# Fitting a helical minibinder to dihydrofolate synthase

The surface that this binder covers on dihydrofolate synthase, from the FCB group of bacteria, is formed by a helix lying beside strands of a sheet. Its middle is largely hydrophobic, and charged and polar side chains line its rim. The binder, an 86-residue miniprotein, meets it mainly with helices 2 and 3. All structures and outcomes here come from computational prediction and scoring, and none is confirmed by experiment.

Target sequence: MTYQDVLDWMFSQLPMYQRQGKTAFKKDLTNTLKLAEHLNSPEKNFKSVHVAGTNGKGSTSHMIASILQEAGYNVGLYTSPHLKDFRERIKINGKAVSKQFVIGFINRNMPFFEKNKLSFFEMTVGMAFDYFSKQKVDIAVVEVGMGGRLDSTNILTPEVSVITNIGLDHTQFLGDTLALIAGEKAGIIKLKYLWL

Starting binder sequence: SLEEMQRRVTRELFKEMGVSDELWEAIFEDSIPIFKRVLKKNGIPDDYTEEDKKVLTELFTVAMLVQLSLALDGGGDPDYFKRRRQ

Folding the sequences together gives this model.
């Protein structure tokens, strides 16, 4: 398959909405967890910062990634949506994932994706985490997509969780790091959080 | 100033977390020039409103917390950041 053939196939796996009262949106993480297990749990091989909110997620994610990259770390960055090229979603130290990796990932896992009927979003998150694991990033900055508390990125256990749409004046502590537990709309609930 | 806010906020936070002043200072002193360089590279001007200072301090704090997590994997050694810079 060419790169464009792979993209066309992935986009054909988008959840279908019928605006006439019918929904196809799945509301659990079952497929995401099955894919993570299938890939040998790549999300457990790197540390992460999880970024949610309604406004400023992309800017916040890029700035955090820039700071950590400048500090000398090997930094993954997962963002959504893309503007021109799908590969904008998955970067290491500012360099987008190769077309060869995308083609290879989809081809290797096609039987699994078809058997389990994974969505575009579920496959894309799995691809990003597989890439970050294989490239041995020190830390990944991971933006929450459209799923809210059921977003596929919620399988992470981040070192820090950031909520961009809520003003924060204090912190709460769990273990050796901080993370923020935001309201239902942001949907990030972890053992570790940062109140900012 | 922005640096004064960054110092006050992060020192208080690290103290509440039970992090020694020595480890906090090592991370803070490493992080300040890095953060200033990132702001310059991204074309962010030096004329900060109070709201800008709050947002920039939040970003700085996240970066410091990540670096703390990585330093704790190294046994909490304040010299960790000196070794990395060499």
């Amino acid at each position: 398959m060419t790169y464009q053939d792979v993209l066309d196939w992935m986009f054909s796996q988008l959840p279908m909405y019928q605006r006439q009262g019918k929904t196809a949106f799945k509301k659990d993480l079952t497929n995401t967890l099955k894919l993570a297990e299938h890939l040998n749990s790549p999300e457990k091989n790197f540390k992460s910062v999880h970024v949610a909110g309604t406004n400023g997620k992309g800017s916040t994610s890029h700035m955090i990634a820039s700071i950590l990259q400048e500090a000398g770390y090997n930094v993954g960055l997962y963002t959504s949506p893309h503007l021109k090229d799908f590969r904008e979603r998955i970067k290491i130290n500012g360099k987008a994932v190769s077309k060869q990796f995308v083609i290879g990932f989809i081809n290797r896992n096609m039987p699994f994706f078809e058997k389990n009927k994974l969505s575009f979003f579920e496959m894309t998150v799995g691809m990003a985490f597989d890439y970050f694991s294989k490239q041995k990033v020190d830390i990944a900055v991971v933006e929450v997509g459209m799923g809210g508390r059921l977003d596929s990125t919620n399988i992470l256990t981040p070192e820090v969780s950031v909520i961009t749409n809520i003003g924060l004046d204090h912190t709460q502590f769990l273990g050796d790091t901080l993370a923020l537990i935001a309201g239902e709309k942001a949907g990030i609930i972890k053992l570790k959080y940062l109140w900012l | 100033s922005l640096e004064e806010m960054q110092r006050r906020v992060t020192r208080e936070l690290f103290k509440e977390m039970g992090v020694s002043d020595e480890l906090w200072e090592a991370i803070f002193e490493d992080s300040i020039p890095i953060f200033k360089r990132v702001l310059k590279k991204n074309g962010i001007p030096d004329d900060y409103t109070e709201e800008d200072k709050k947002v920039l301090t939040e970003l700085f704090t996240v970066a410091m917390l990540v670096q703390l997590s990585l330093a704790l994997d190294g046994g909490g050694d304040p010299d960790y950041f000196k070794r990395r810079r060499q």

At the start, binder helix 2 follows the target helix from M63 to A71, while binder helix 3 reaches across to target K47, I139, V160 and V162. Each variant is compared with the working design, the best sequence up to that point.

## Variant 1: V62F

V62F, in binder helix 3, is predicted to be strongly deleterious. The valine sits among target I64, V160 and V162, whereas phenylalanine keeps only V162. The binder shifts: its V66 trades target I139 for V49 and V160, its L59 leaves target I64, and its Q67 leaves target Y73. The ring is probably too bulky for this seam between helix and sheet, and valine stays.

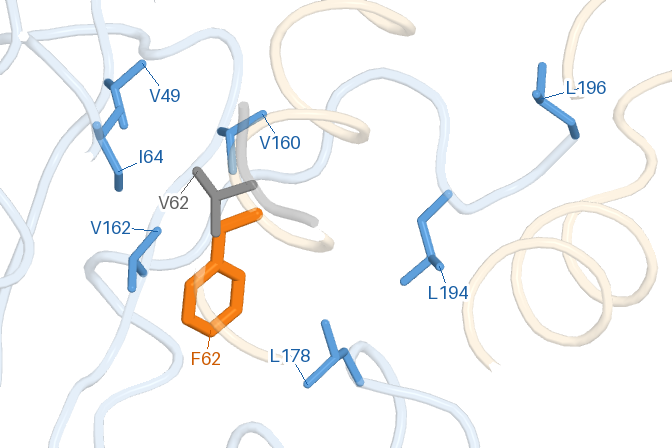
V62F is shown with the old side chain in gray, the new one in orange and target residues, including I64, V160 and V162, in blue. In every panel, a dashed line is a polar contact in that particular model; the text goes by what most predictions agree on, which may be fewer bonds.

## Variant 2: V62L

Leucine at the same position, V62L, is inferior by the score. It holds target I64 and V162 but loses V160, and the neighboring contacts rearrange as they do with phenylalanine. The penalty grows with side-chain size, which suggests a space suited to compact valine. The starting sequence remains the working design.

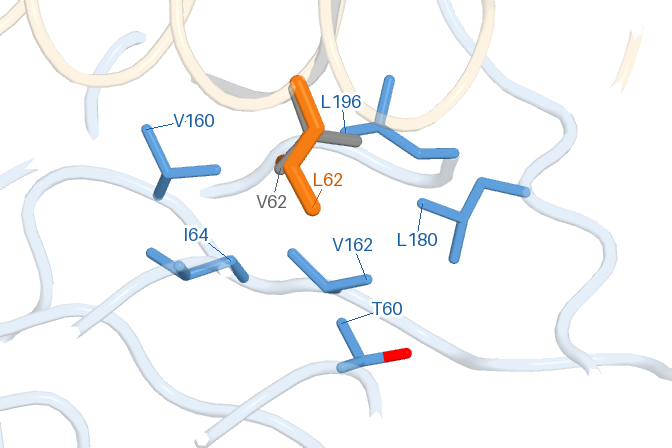
V62L appears near target I64, V160 and V162, with the old binder laid onto the new pose.

## Variant 3: E16M

E16M, in binder helix 1, is predicted to be neutral. Glutamate has no stable partner on the target, while methionine reaches target A179. So small a nonpolar contact, away from the main interface, may be worth little, and the edit is not kept.

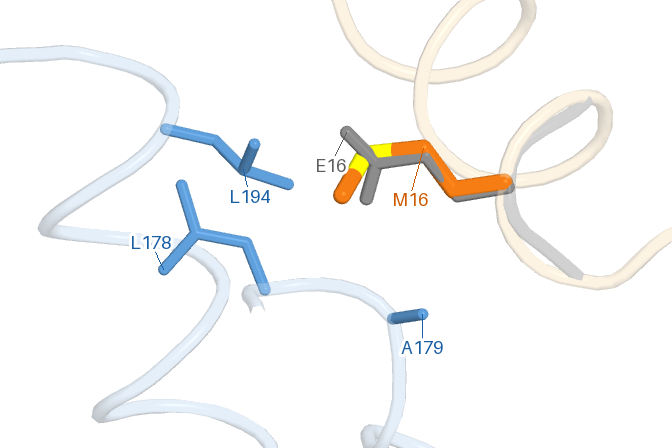
E16M is drawn with target L178, A179 and L194, the old binder superposed on the new pose.

## Variant 4: V38A

With V38A, in binder helix 2, the variant is superior by the score. Valine rests against target S66, I67 and E70, and alanine retains I67 and E70. As the binder resettles, its N42 gains a hydrogen bond to target S66, although its A63 slips away from target I67. A plausible reading is that the smaller side chain lets the two helices sit close enough for that polar bond to form. V38A enters the working design.

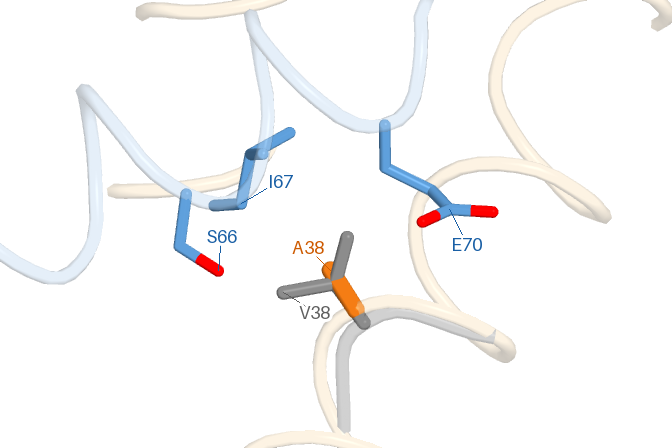
V38A faces target S66, I67 and E70, with the old binder overlaid on the new pose.

## Variant 5: L70V

The edit L70V, in binder helix 3, is predicted to be beneficial. Both leucine and valine lie against target K47 and Y73. The pose moves, but the unchanged partners do not explain the gain. The working design now carries A38 and V70.

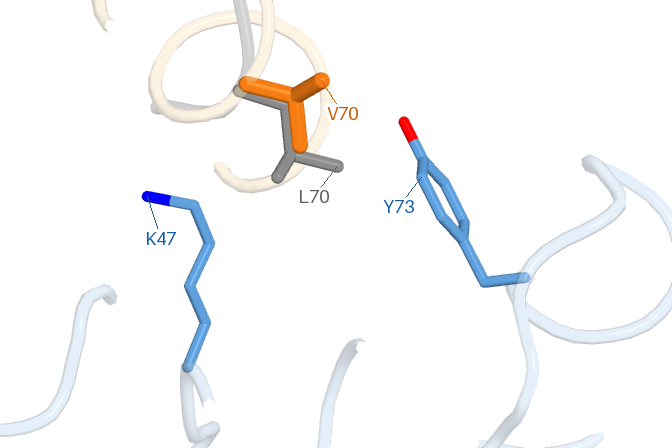
L70V is shown beside target K47 and Y73.

## Variant 6: R84Q

R84Q, in binder helix 4, leaves the score essentially unchanged. Arginine donates a hydrogen bond to the backbone of target A71 and leans on target Y73, while glutamine makes no lasting contact. These interactions at the edge appear dispensable, perhaps because water competes well for them. The working design keeps R84.

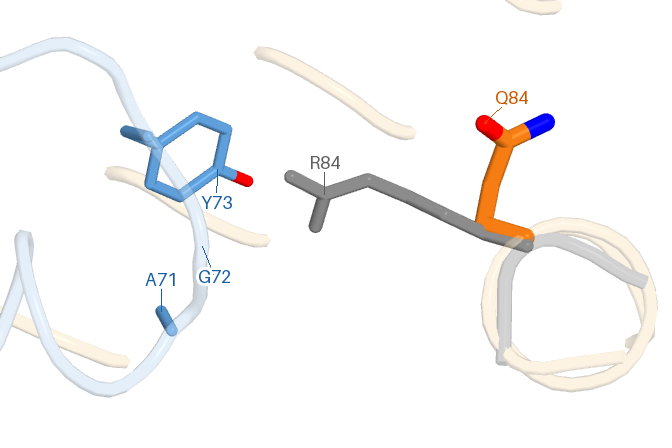
R84Q is shown with target A71, G72 and Y73.

## Variant 7: D52Q

The prediction for D52Q, early in binder helix 3, is neutral. Neither aspartate nor glutamine engages the target consistently, so removing the charge presumably has little to act on. The edit is set aside.

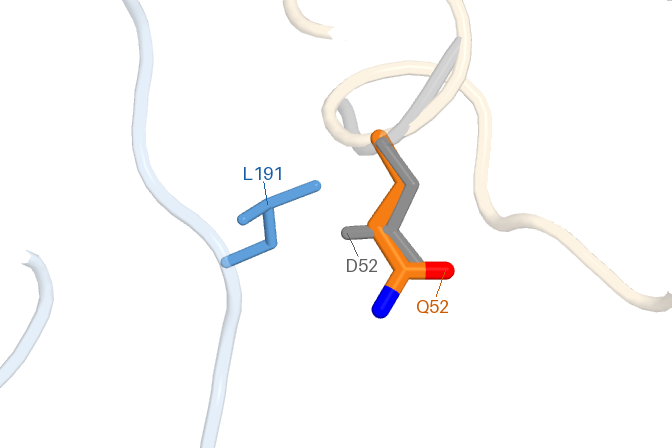
D52Q is drawn with target L191, the old binder laid onto the new pose.

## Variant 8: R37W and L72Q

Together, R37W in binder helix 2 and L72Q in helix 3 are predicted to be deleterious. Arginine forms a salt bridge with target E70. Tryptophan still touches that glutamate and donates a hydrogen bond to it, but offers no countercharge. Binder L72 has no steady partner, and its replacement only grazes target K185. The lost ion pair is a likely cause, though the edits are not tested apart, and neither is kept.

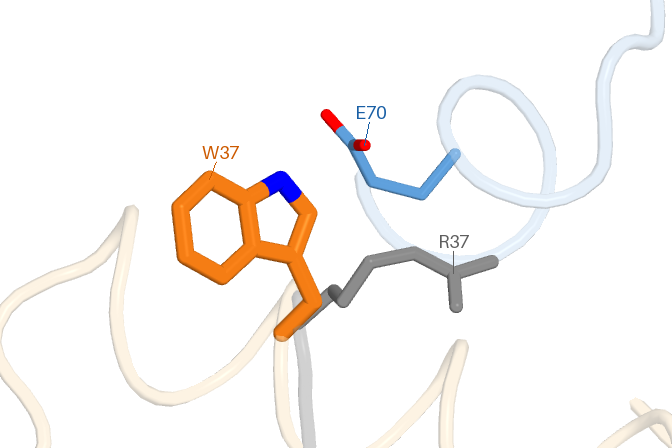
R37W is shown opposite target E70.

## Variant 9: A38L

A38L is far inferior by the score. Leucine adds target S66 to the I67 and E70 that alanine touches, and binder A63 returns to target I67. However, binder N42 loses both its hydrogen bond to target S66 and its contact with target M63. Alanine thus outranks both valine and leucine, consistent with larger side chains propping the helices apart. A38 stays.

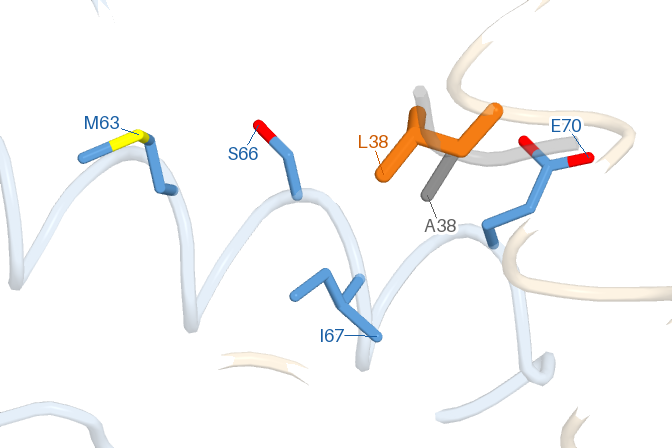
A38L appears against target M63, S66, I67 and E70.

## Variant 10: T61W and S69R

Pairing T61W with S69R, both in binder helix 3, is predicted to be deleterious. Tryptophan reaches target I189 from a previously unengaged position. Arginine replaces serine's hydrogen bonds to target K47 and E159 with a salt bridge to E159, a contact with A186 and a hydrogen bond to the K185 backbone. Binder K54, E58 and L65 also pick up target W195, L194 and I189, respectively.

A broader interface therefore need not rank higher. The large side chains may disturb the fit, or serine's short hydrogen bonds may be hard to replace, but neither edit can be singled out. Both are dropped.

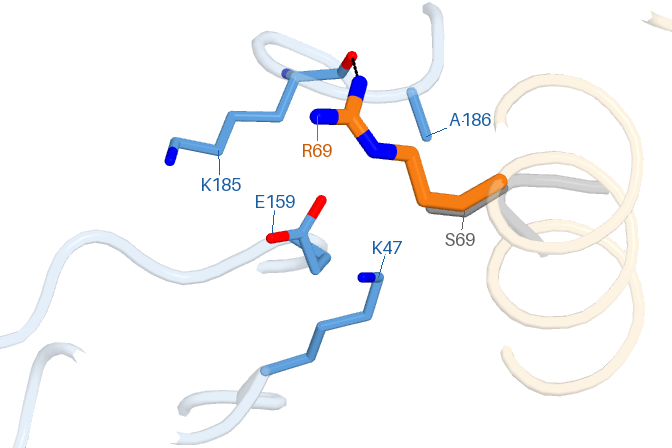
S69R is shown among target K47, E159, K185 and A186.

## Variant 11: R37Y and R85L

The variant carrying R37Y and R85L is inferior by the score. Tyrosine stays against target E70 without the salt bridge, and leucine, in binder helix 4, gives up arginine's hydrogen bond to the backbone of target A71. Both aromatic replacements of binder R37 accompany a decline, which suggests that its charge matters, although each comes with a second edit. Both arginines are retained.

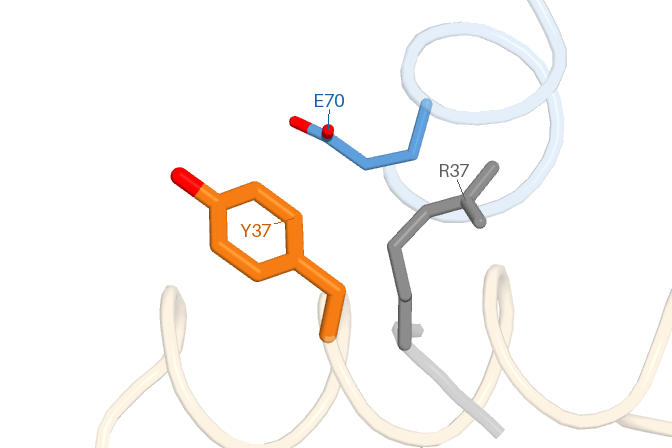
R37Y is drawn next to target E70.

## Variant 12: A63L and V70F

The variant carrying A63L and V70F, both in binder helix 3, is superior by the score. Alanine only brushes target I67 and L68, whereas leucine settles against I67. Phenylalanine keeps target K47 and Y73 and extends to D138 and I139. Elsewhere, binder R84 gains a hydrogen bond to the backbone of target G72, and binder V62 loses target V162.

Either larger side chain may fill vacant space, so the credit belongs to the pair. Because valine outranks leucine at binder position 70, size alone is no guide there, and shape may matter more. Both edits join the working design.

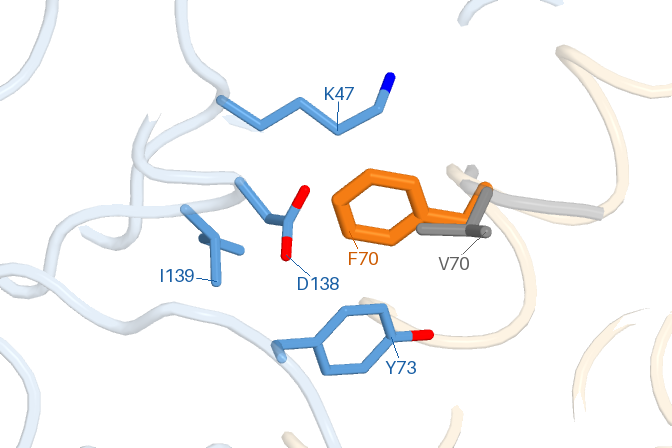
V70F is shown with target K47, Y73, D138 and I139.

## Variant 13: E58M and V66F

E58M and V66F, in binder helix 3, are jointly predicted to be neutral. Position 58 has no steady contact before or after. Phenylalanine keeps valine's partners, target L68 and I139, and adds K47, S48, V49, E159 and V160. Meanwhile binder V62 leaves target I64, and binder S69 loses its hold on target E159. The ring may gain about as much as its neighbors give up, and the working design is unchanged.

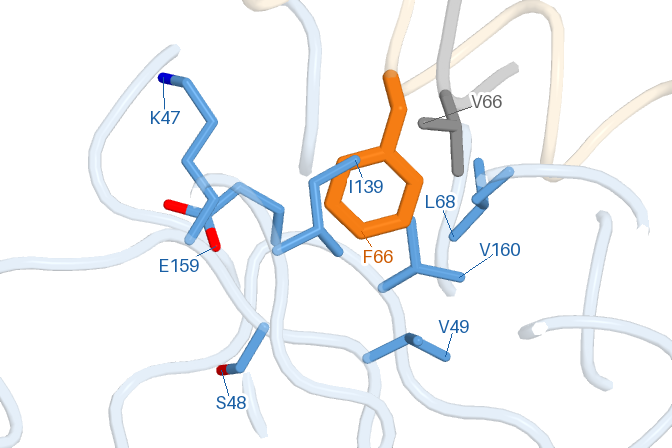
V66F appears among target residues including V49, L68, I139 and V160.

## Variant 14: L59I

L59I, in binder helix 3, is about level with the working design by the score. Leucine spans target M63 and I64, while isoleucine, branched nearer the backbone, touches only M63. The site seems to tolerate either aliphatic shape, and leucine stays.

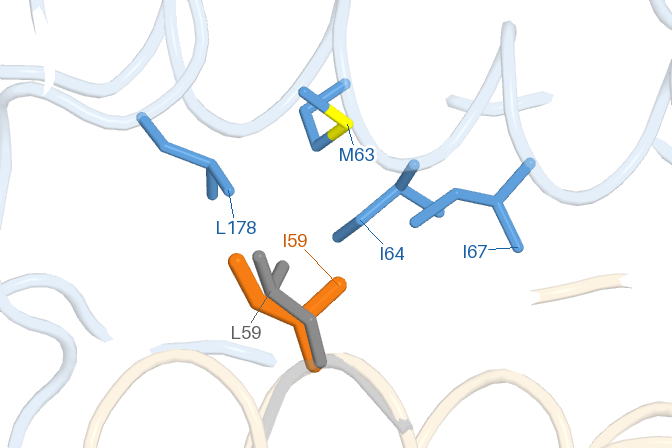
L59I is shown near target M63, I64 and I67, with the old binder superposed on the new pose.

## Variant 15: T61I

A neutral effect is predicted for T61I. Isoleucine reaches target L180 from a spot on binder helix 3 where threonine has no stable partner. The added nonpolar contact may be too peripheral to count, and the edit is not carried forward.

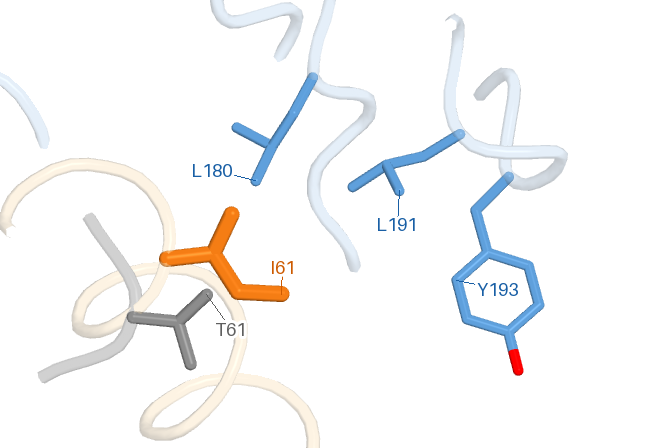
T61I is drawn with target L180, L191 and Y193.

## Variant 16: E58F

By the score, E58F is neither superior nor inferior. Unlike glutamate, the ring reaches from binder helix 3 to target V162 and L194. Those hydrophobic partners suit phenylalanine, so the contacts do not explain the lack of gain. Glutamate is retained.

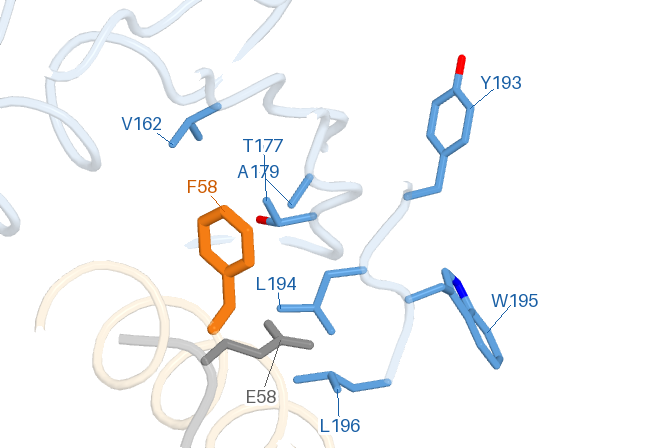
E58F is shown with target residues including V162, L194 and W195.

## Variant 17: L65M

L65M, in binder helix 3, is predicted to be neutral. Methionine lies against target V160 and L191 just as leucine does. Similar size and hydrophobicity probably make the two interchangeable here, and the edit is not adopted.

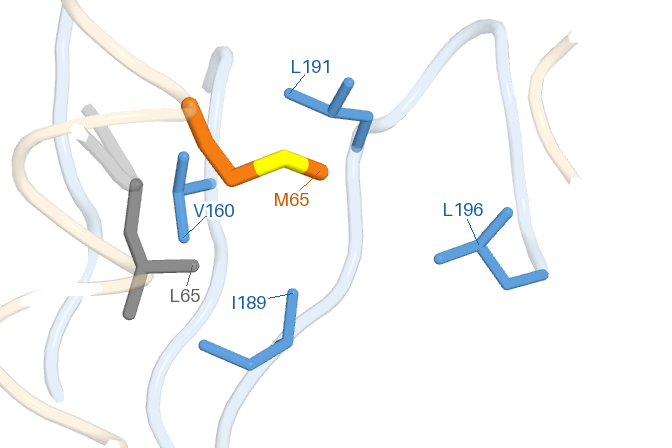
L65M appears beside target V160, I189, L191 and L196.

## The final design

The best design overall is variant 12, which differs from the start by V38A, A63L and L70F, the last by way of valine. It is far superior to the start by the score, and its interface is predicted with confidence.

Final binder sequence: SLEEMQRRVTRELFKEMGVSDELWEAIFEDSIPIFKRALKKNGIPDDYTEEDKKVLTELFTVLMLVQLSFALDGGGDPDYFKRRRQ

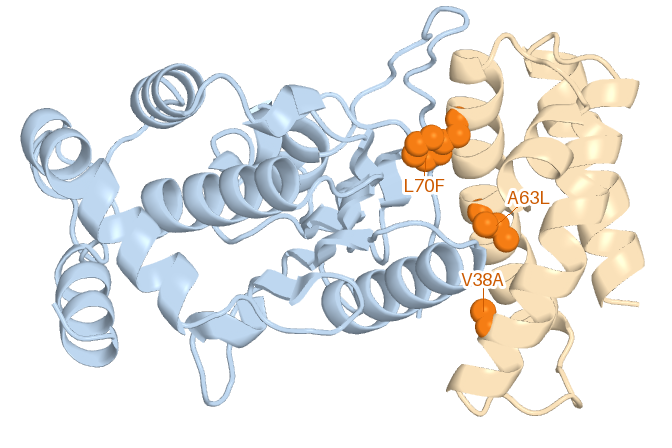
The final complex is shown with the target in pale blue, the binder in pale orange and the side chains changed by V38A, A63L and L70F as orange spheres.

## What this target wants from a binder

The predictions favor a hydrophobic center with closely matched side chains. Binder I34, F35, L59 and L63 cover the target helix, while binder V62, L65 and V66 extend onto the strands. Size matters most clearly at binder position 38, where alanine is preferred, and at 62, where valine is. Leucine at 63 and phenylalanine at 70 are favored as a pair.

Around this center, the best model pairs binder R37 and K41 with target E70, and binder D73 with target K47. Short polar side chains supply hydrogen bonds, from binder N42 to target S66 and from binder S69 to target K47 and E159.

The predictions disfavor added bulk at binder positions 38 and 62. Less certainly, since the evidence comes from paired edits, they disfavor an aromatic residue at 37 and the combination of W61 with R69. Extra hydrophobic contacts from positions 16, 58 and 61 bring no computed advantage, so a close fit at the center appears to matter more than a wider footprint.